# Shaping a nanobody against an antirepressor domain

A binding site built from helices and loops poses a chemical problem: nonpolar side chains must be buried snugly, while polar groups that give up water need new partners. Here a nanobody (VHH) faces that problem on an antirepressor protein C-terminal domain-containing protein from an unclassified Guyparkeria. All structures and binding changes are predictions, not measurements.

Target sequence: MHPQRTAGQDYRSPYLPDHYTVETAAAMLGIGKLELFRELRRLGLIEKRGTKPKKPYIEQGLMSVRNSSFNHPGTGKRGYYQRPMITPAGVVWLHDQGVGNAS

Starting nanobody: QVKLEESGGGSVQAGGSLRLSCAASGHKKSNYYMGWFRQVPGKEREGVARIDTGDGSTWYADSVRDRFTISQDNAKNTVYLQMNSLKLEDTAIYYCTLELRLPRGATTSVYVWGQGTQVTVSS

In silico complex, binder last:
Amino acid sequence: MHPQRTAGQDYRSPYLPDHYTVETAAAMLGIGKLELFRELRRLGLIEKRGTKPKKPYIEQGLMSVRNSSFNHPGTGKRGYYQRPMITPAGVVWLHDQGVGNAS
Amino acid sequence: QVKLEESGGGSVQAGGSLRLSCAASGHKKSNYYMGWFRQVPGKEREGVARIDTGDGSTWYADSVRDRFTISQDNAKNTVYLQMNSLKLEDTAIYYCTLELRLPRGATTSVYVWGQGTQVTVSS
Repeated sequence: MHPQRTAGQDYRSPYLPDHYTVETAAAMLGIGKLELFRELRRLGLIEKRGTKPKKPYIEQGLMSVRNSSFNHPGTGKRGYYQRPMITPAGVVWLHDQGVGNAS
Repeated sequence: QVKLEESGGGSVQAGGSLRLSCAASGHKKSNYYMGWFRQVPGKEREGVARIDTGDGSTWYADSVRDRFTISQDNAKNTVYLQMNSLKLEDTAIYYCTLELRLPRGATTSVYVWGQGTQVTVSS
């Protein structure tokens, strides 16, 4: 519920996250989450099976992972997984590759 | 991948001048703003100056208007911040930024940051 802003008026203190979920990055790029996953696989940033970012792209600072956990409701066992994340530089890179509505 | 390399920081007496440079690589030029934020330790970062790399339009914080000038060299993908008439309150870490404004939301921006360069103004 923010007031209407004109360009440049609120440059003073934007919130600046280090990482975006694939869902958030997709919304920023103007496409669906599934479409962004398809583009990430097509461009080779994640593995063809699953969602794991490939090491070179983590090392280049385009993607990262978030370690996450959950408790299985039926057994109470703690499960662990890695969530793929996209950095701000990664969003810029994807935009430059034509991912999303850049025109 | 986009990278920003800052240079030009240092120490200067009040009333003096410095010129900061920021070279950007690994990105397409269109739809980007480049600019500078600064941060005094213990305070929030604040925007200083910004340039639309496509059409050259600029913005300045009120505290630096008429003293600082942002400019670009398109051939080198470099922006400059000329800082004149420096004051003690200009002492801060200065960060180069690249700002991508995404078409789906006018308030949605992605900022990529440089490592920062210290500017110290002494009396």

Numbering runs sequentially along each chain, not by an antibody scheme. Mutations are always in the nanobody, and each mutant is built on and compared with the baseline, the best design so far. The starting design has no reliably modelled binding mode.

## The antigen-binding loops

The Tyr32Asn/Leu100Trp mutant shows reduced predicted binding. It trades a CDR1 ring for a small amide and enlarges a CDR3 side chain. Neither it nor the baseline docks convincingly, so contacts cannot explain the decline.

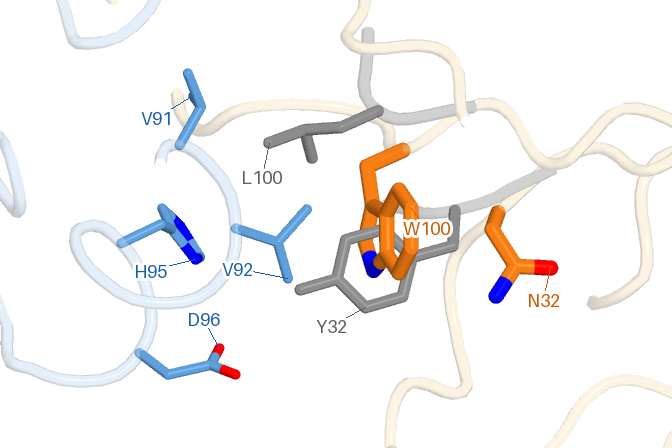
Leu100Trp and Tyr32Asn with target Val91, Val92, His95 and Asp96; old side chains are gray, new ones orange and target residues blue. Dashes in these pictures mark polar contacts in a single prediction; the discussion ignores those that don't recur across predictions.

For Arg50Lys/Leu102Tyr, the predicted verdict is neutral. Tyr102 in CDR3 rests against target Met28, while Lys50 in CDR2 finds no lasting partner. The baseline stays.

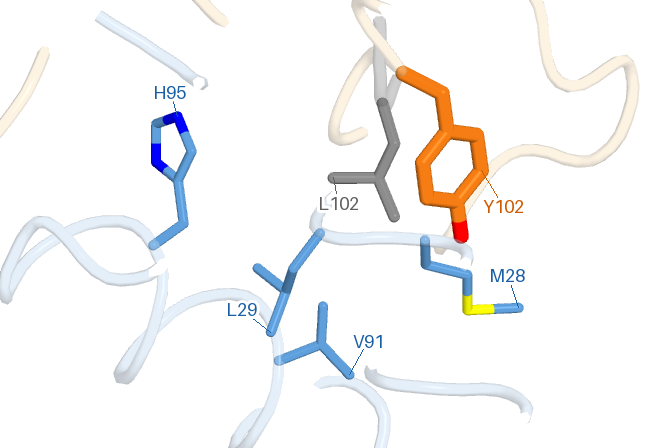
Leu102Tyr with target Met28, Leu29, Val91 and His95.

The Lys28Asn/Pro103Arg/Arg104Phe/Thr108Val mutant is predicted to bind more strongly and becomes the baseline, now with a defined binding mode. In CDR1, Asn28 hydrogen-bonds to the backbone of target Asp96. In CDR3, Arg103 pairs its backbone with that of target Ser103, Phe104 lies against target Gly30, Asn101 and Ala102, and Val108 meets target Met28. Replacing proline frees a backbone NH, and the nonpolar side chains are easier to bury; either could help.

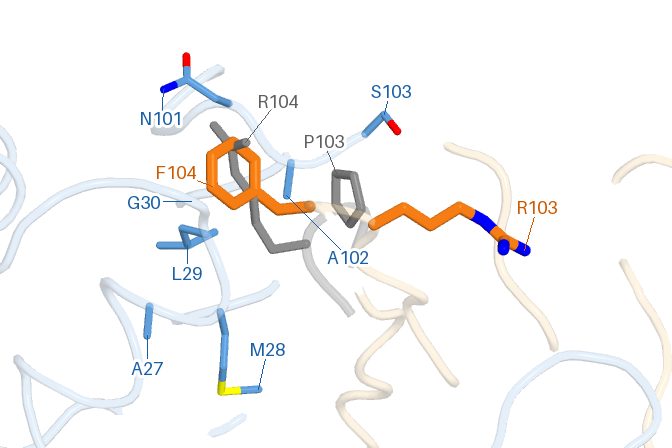
Arg104Phe and Pro103Arg with target Met28, Gly30 and Asn101 to Ser103.

## The middle of CDR3

Asn28Lys/Arg101Glu/Arg103Pro/Phe104Arg shows weaker predicted binding. The nanobody shifts, and although Lys28 still bonds to target Asp96 and framework Arg45 reaches target Leu16, Glu101 has no stable partner. Pro103 loses the backbone bond to target Ser103, and Arg104 only grazes target Ala27 and Met28, suggesting that this stretch of CDR3 had anchored the complex.

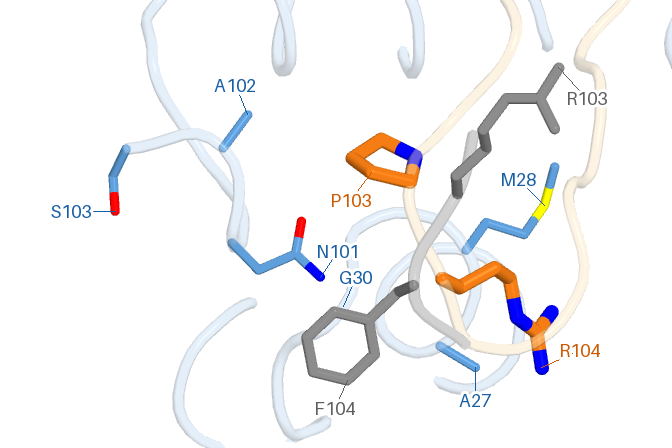
Phe104Arg and Arg103Pro with target Ala27, Met28, Gly30 and Asn101 to Ser103.

For Glu99Asp/Arg101Leu, the predicted verdict is strongly unfavorable, and no dependable complex remains. Glu99 had no persistent contact and Arg101 only brushed target Ser103, so lost contacts hardly explain the result.

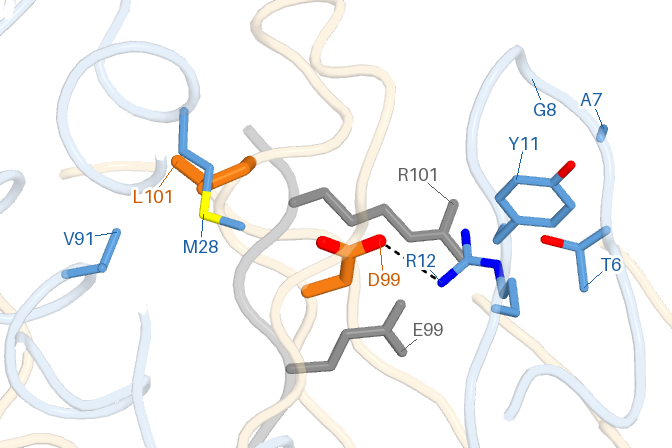
Arg101Leu and Glu99Asp with target Thr6, Ala7, Tyr11 and Met28.

Phe104Ile/Thr107Gln is predicted to bind less strongly than the baseline. The nanobody moves, and Ile104 gives up the ring's contacts with target Gly30, Asn101 and Ala102; position 107 has no regular partner before or after. A flat ring may suit this patch better than a branched chain.

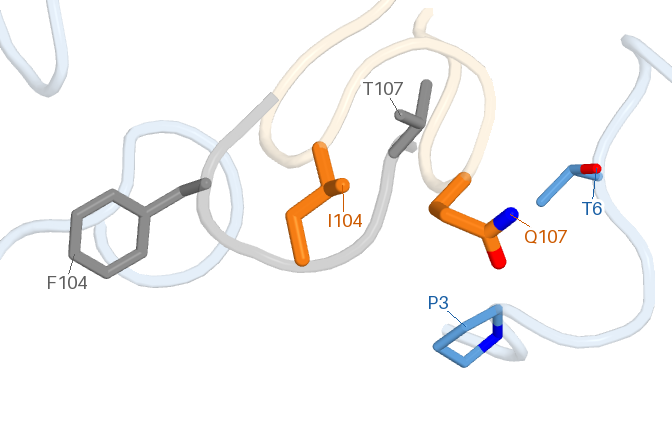
Phe104Ile and Thr107Gln with target Pro3 and Thr6, the old binder superposed on the new pose.

## CDR1 and the base of CDR3

Asn28Thr/Thr97Ile shows improved predicted binding and becomes the baseline. Thr28 gives up the hydrogen bond to target Asp96, but Ile97 contacts target Tyr11 and Leu16, which threonine did not. As the nanobody repositions, framework Arg45 and Trp113 meet target Leu16 and Asp18, respectively. The added packing plausibly outweighs the lost bond.

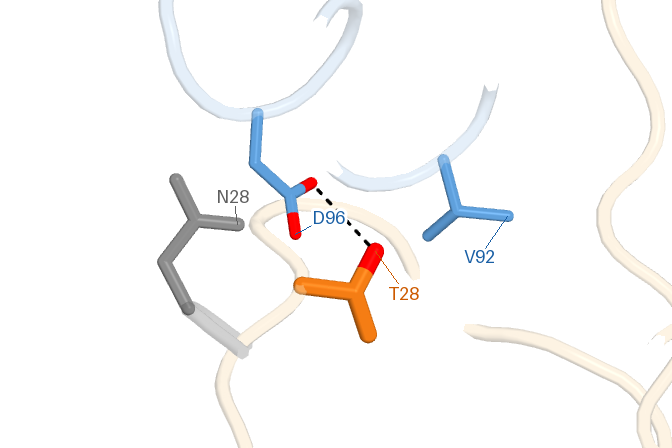
Asn28Thr with target Val92 and Asp96.

For Ile97Thr/Phe104Gly, the computed verdict is strongly unfavorable. Thr97 lets go of target Tyr11 and Leu16, and Gly104 merely skims the surface around target Gly30. The nanobody shifts, and its Arg45, Val110 and Val112 lose their packing on target Leu16, Met28 and Pro88, respectively. Removing two separate nonpolar supports probably loosens the whole interface.

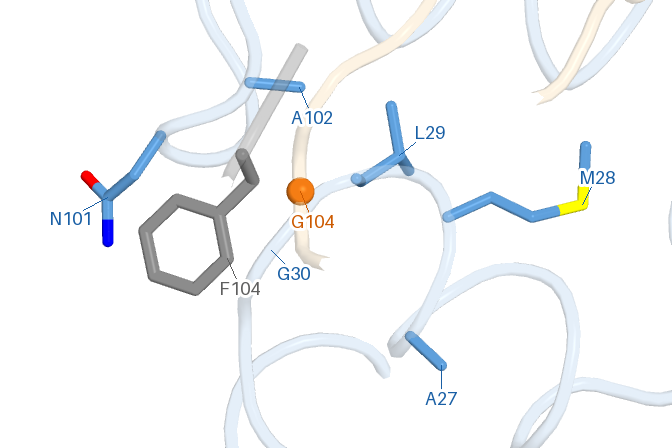
Phe104Gly with target Ala27 to Gly30, Asn101 and Ala102.

Thr28Ile/Arg50Phe/Glu99Leu/Ser109Leu is expected to bind far less strongly, and it has no credible docking. Arg50 had lain against target Tyr11, and Ser109 lightly against target Tyr20 and Met28. Removing Glu99 should relieve repulsion from nearby target Asp10, yet any benefit is overwhelmed by this set of hydrophobic replacements.

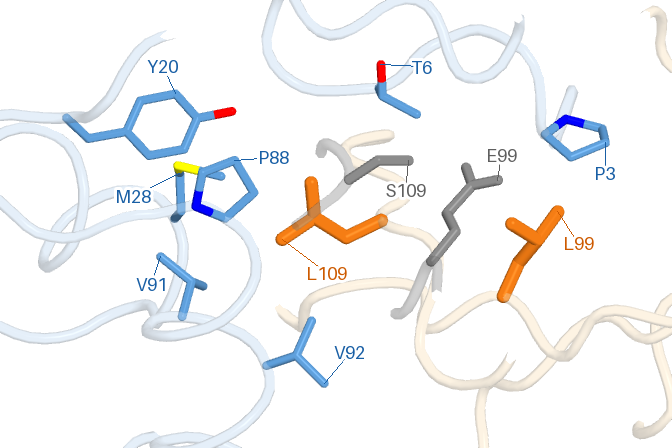
Ser109Leu and Glu99Leu with target Tyr20, Met28, Pro88 and Val91.

## CDR2, CDR1 and the flanks of CDR3

Thr53Arg/Gly54Ser shows improved predicted binding and is carried forward. Neither CDR2 position holds a target contact before or after. Elsewhere, nanobody His27 gains target Val92 while Ile97 loses target Leu16, so the benefit may be indirect.

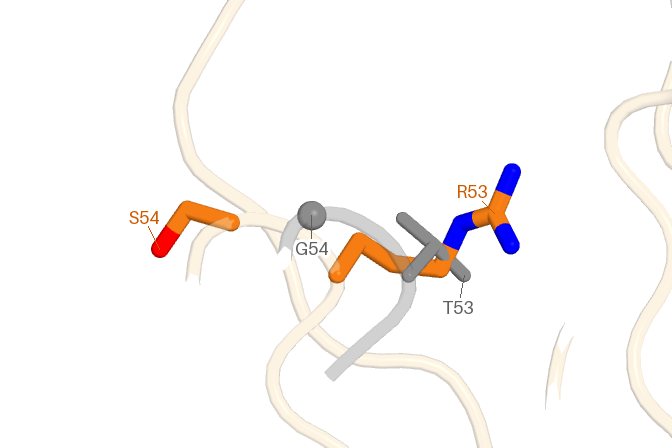
Thr53Arg and Gly54Ser, with no target residue close enough to draw.

For Gly26Thr/Ser109Phe, the predicted verdict is strongly unfavorable. Thr26 loses glycine's slight touch on target Asp96, and Phe109 only brushes target Thr6, Ala7 and Met28. Nanobody Gln1 and His27 part from target Leu62 and Val92, respectively. Threonine may restrict the CDR1 backbone, while the new ring finds little to bury against.

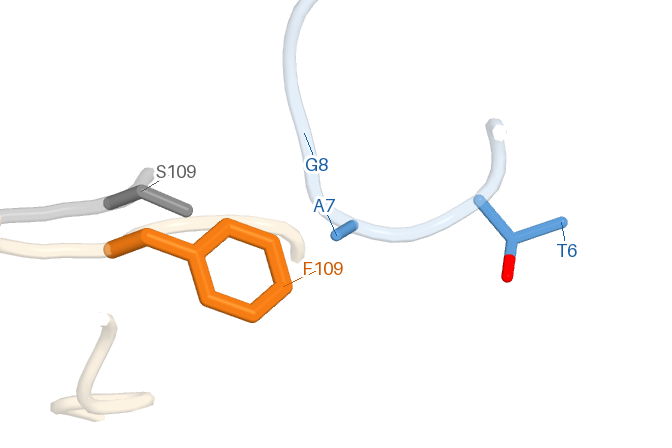
Ser109Phe with target Thr6, Ala7 and Gly8.

Glu99Phe/Phe104Leu/Ala106Leu/Ser109Phe is predicted to bind far less strongly and cannot be placed reliably. It removes the ring that covered target Gly30, Asn101 and Ala102, and adds bulk at three positions that had little or no contact. Either change could disturb CDR3.

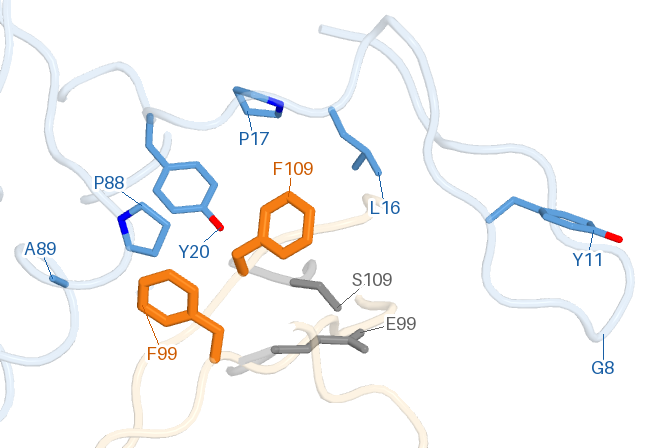
Ser109Phe and Glu99Phe with target Tyr11, Leu16, Tyr20 and Pro88.

Tyr33Pro/Met34Ile/Asp55Ser/Arg101Ile shows improved predicted binding and becomes the baseline. Ile101 settles against target Ala7, whereas arginine only grazed target Ser103. Ile34 lightly meets target Tyr11; Pro33 and Ser55 make no lasting contact. Nanobody Tyr32 takes over hydrogen bonding to target Asp96 from His27, which also leaves target Val92, and Leu100 gains target Val91. Reshaping of CDR1 may contribute, but no mutation is isolated.

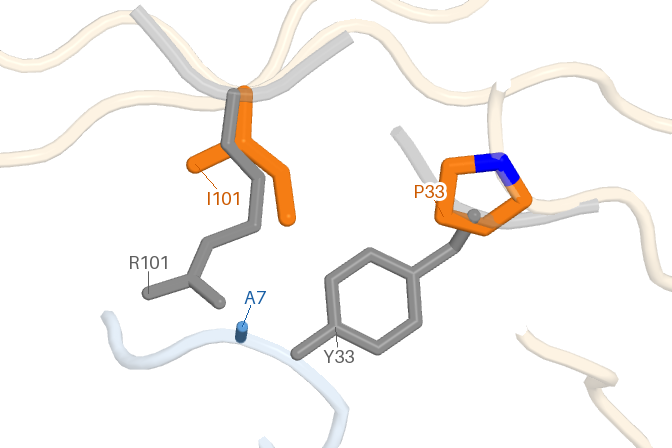
Arg101Ile and Tyr33Pro with target Ala7.

## The hydrophobic residues of CDR3 and their neighbors

For Ile97Leu/Leu98Ile/Leu102Phe/Tyr111Leu, the predicted verdict is strongly unfavorable, with no trustworthy binding mode. Ile97 had contacted target Tyr11; Leu102, target Met28, His95 and Ala102; and Tyr111, target Tyr11, Pro14 and Leu16. All the replacements are hydrophobic, which suggests that shape matters too.

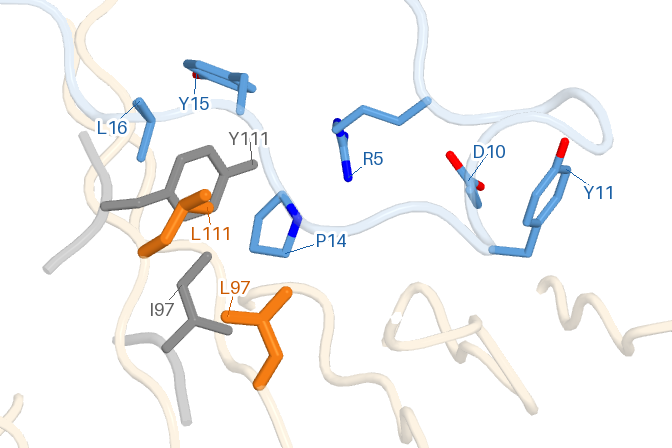
Tyr111Leu and Ile97Leu with target Tyr11, Pro14 and Leu16.

Arg50Met/Trp59Asp/Glu99Phe/Val112Leu is expected to bind far less strongly, and its docking is again uncertain. Arg50 and Trp59 had both leaned on target Tyr11, and Val112 on target Pro88 and Ala89. Aspartate cannot supply an indole's broad surface, and leucine may crowd valine's place.

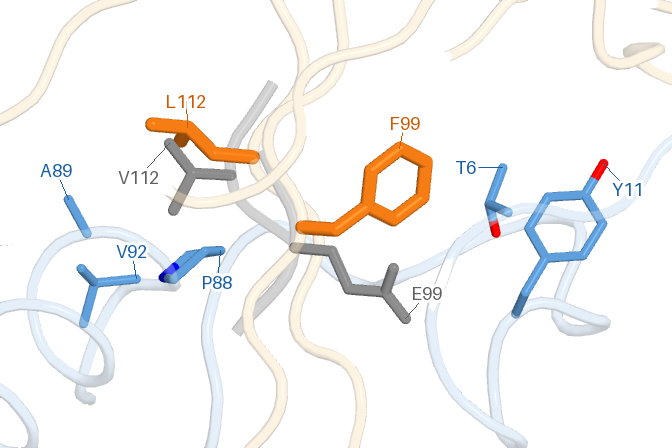
Val112Leu and Glu99Phe with target Tyr11, Pro88 and Ala89.

Ile97Ser/Leu100Val shows greatly reduced predicted binding. Ser97 replaces packing on target Tyr11 with a hydrogen bond, and the shorter Val100 keeps target Val92 but loses Val91 and His95. Nanobody Tyr32 and Leu102 also release target Asp96 and Ala102, respectively. The new bond apparently cannot repay the lost packing.

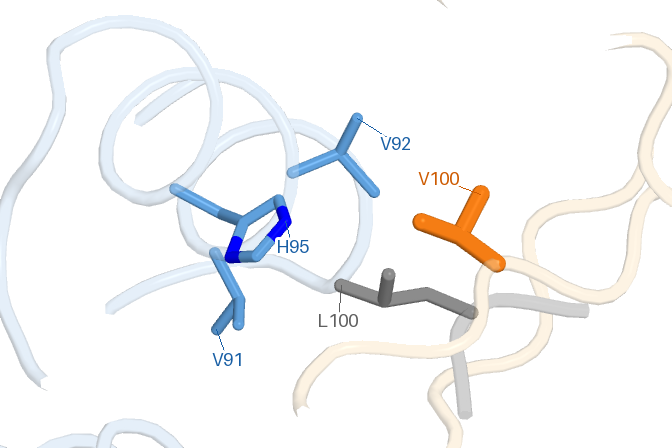
Leu100Val with target Val91, Val92 and His95.

## What the target asks of a binder

The best design is the baseline reached with Tyr33Pro/Met34Ile/Asp55Ser/Arg101Ile. It is predicted to bind far better than the start, through a confidently modelled interface.

Final nanobody: QVKLEESGGGSVQAGGSLRLSCAASGHTKSNYPIGWFRQVPGKEREGVARIDRSSGSTWYADSVRDRFTISQDNAKNTVYLQMNSLKLEDTAIYYCILELILRFGATVSVYVWGQGTQVTVSS

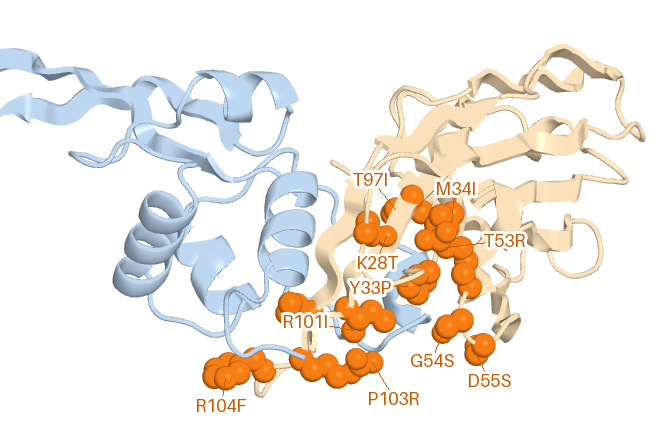
The final complex, with the target pale blue, the nanobody pale orange and side chains that differ from the start as orange spheres.

The predictions favor a closely fitted, largely nonpolar CDR3. Ile97 and aromatic Tyr111 engage target Tyr11, supported by Arg50 and Trp59, while framework Phe37, Arg45 and Trp113 cover target Leu16. Leu100 reaches target Val91, Val92 and His95, and Ile101 meets target Ala7. Aliphatic Leu102, Val108 and Val110 gather around target Met28, and compact Val112 fits against target Pro88. Position 104 favors a phenylalanine ring over target Gly30, Asn101 and Ala102.

Hydrogen bonds complete the fit: nanobody Lys29 and Tyr32 to target Asp96, and the backbones of nanobody Gly35, Gly47 and Arg103 to target Tyr11, Arg12 and Ser103.

Because mutations came in groups, the cautions are inferences. The predictions argue against small polar residues at nanobody position 97, shortening Leu100, proline at 103, replacing Phe104 or Glu99, and adding bulk at Ser109.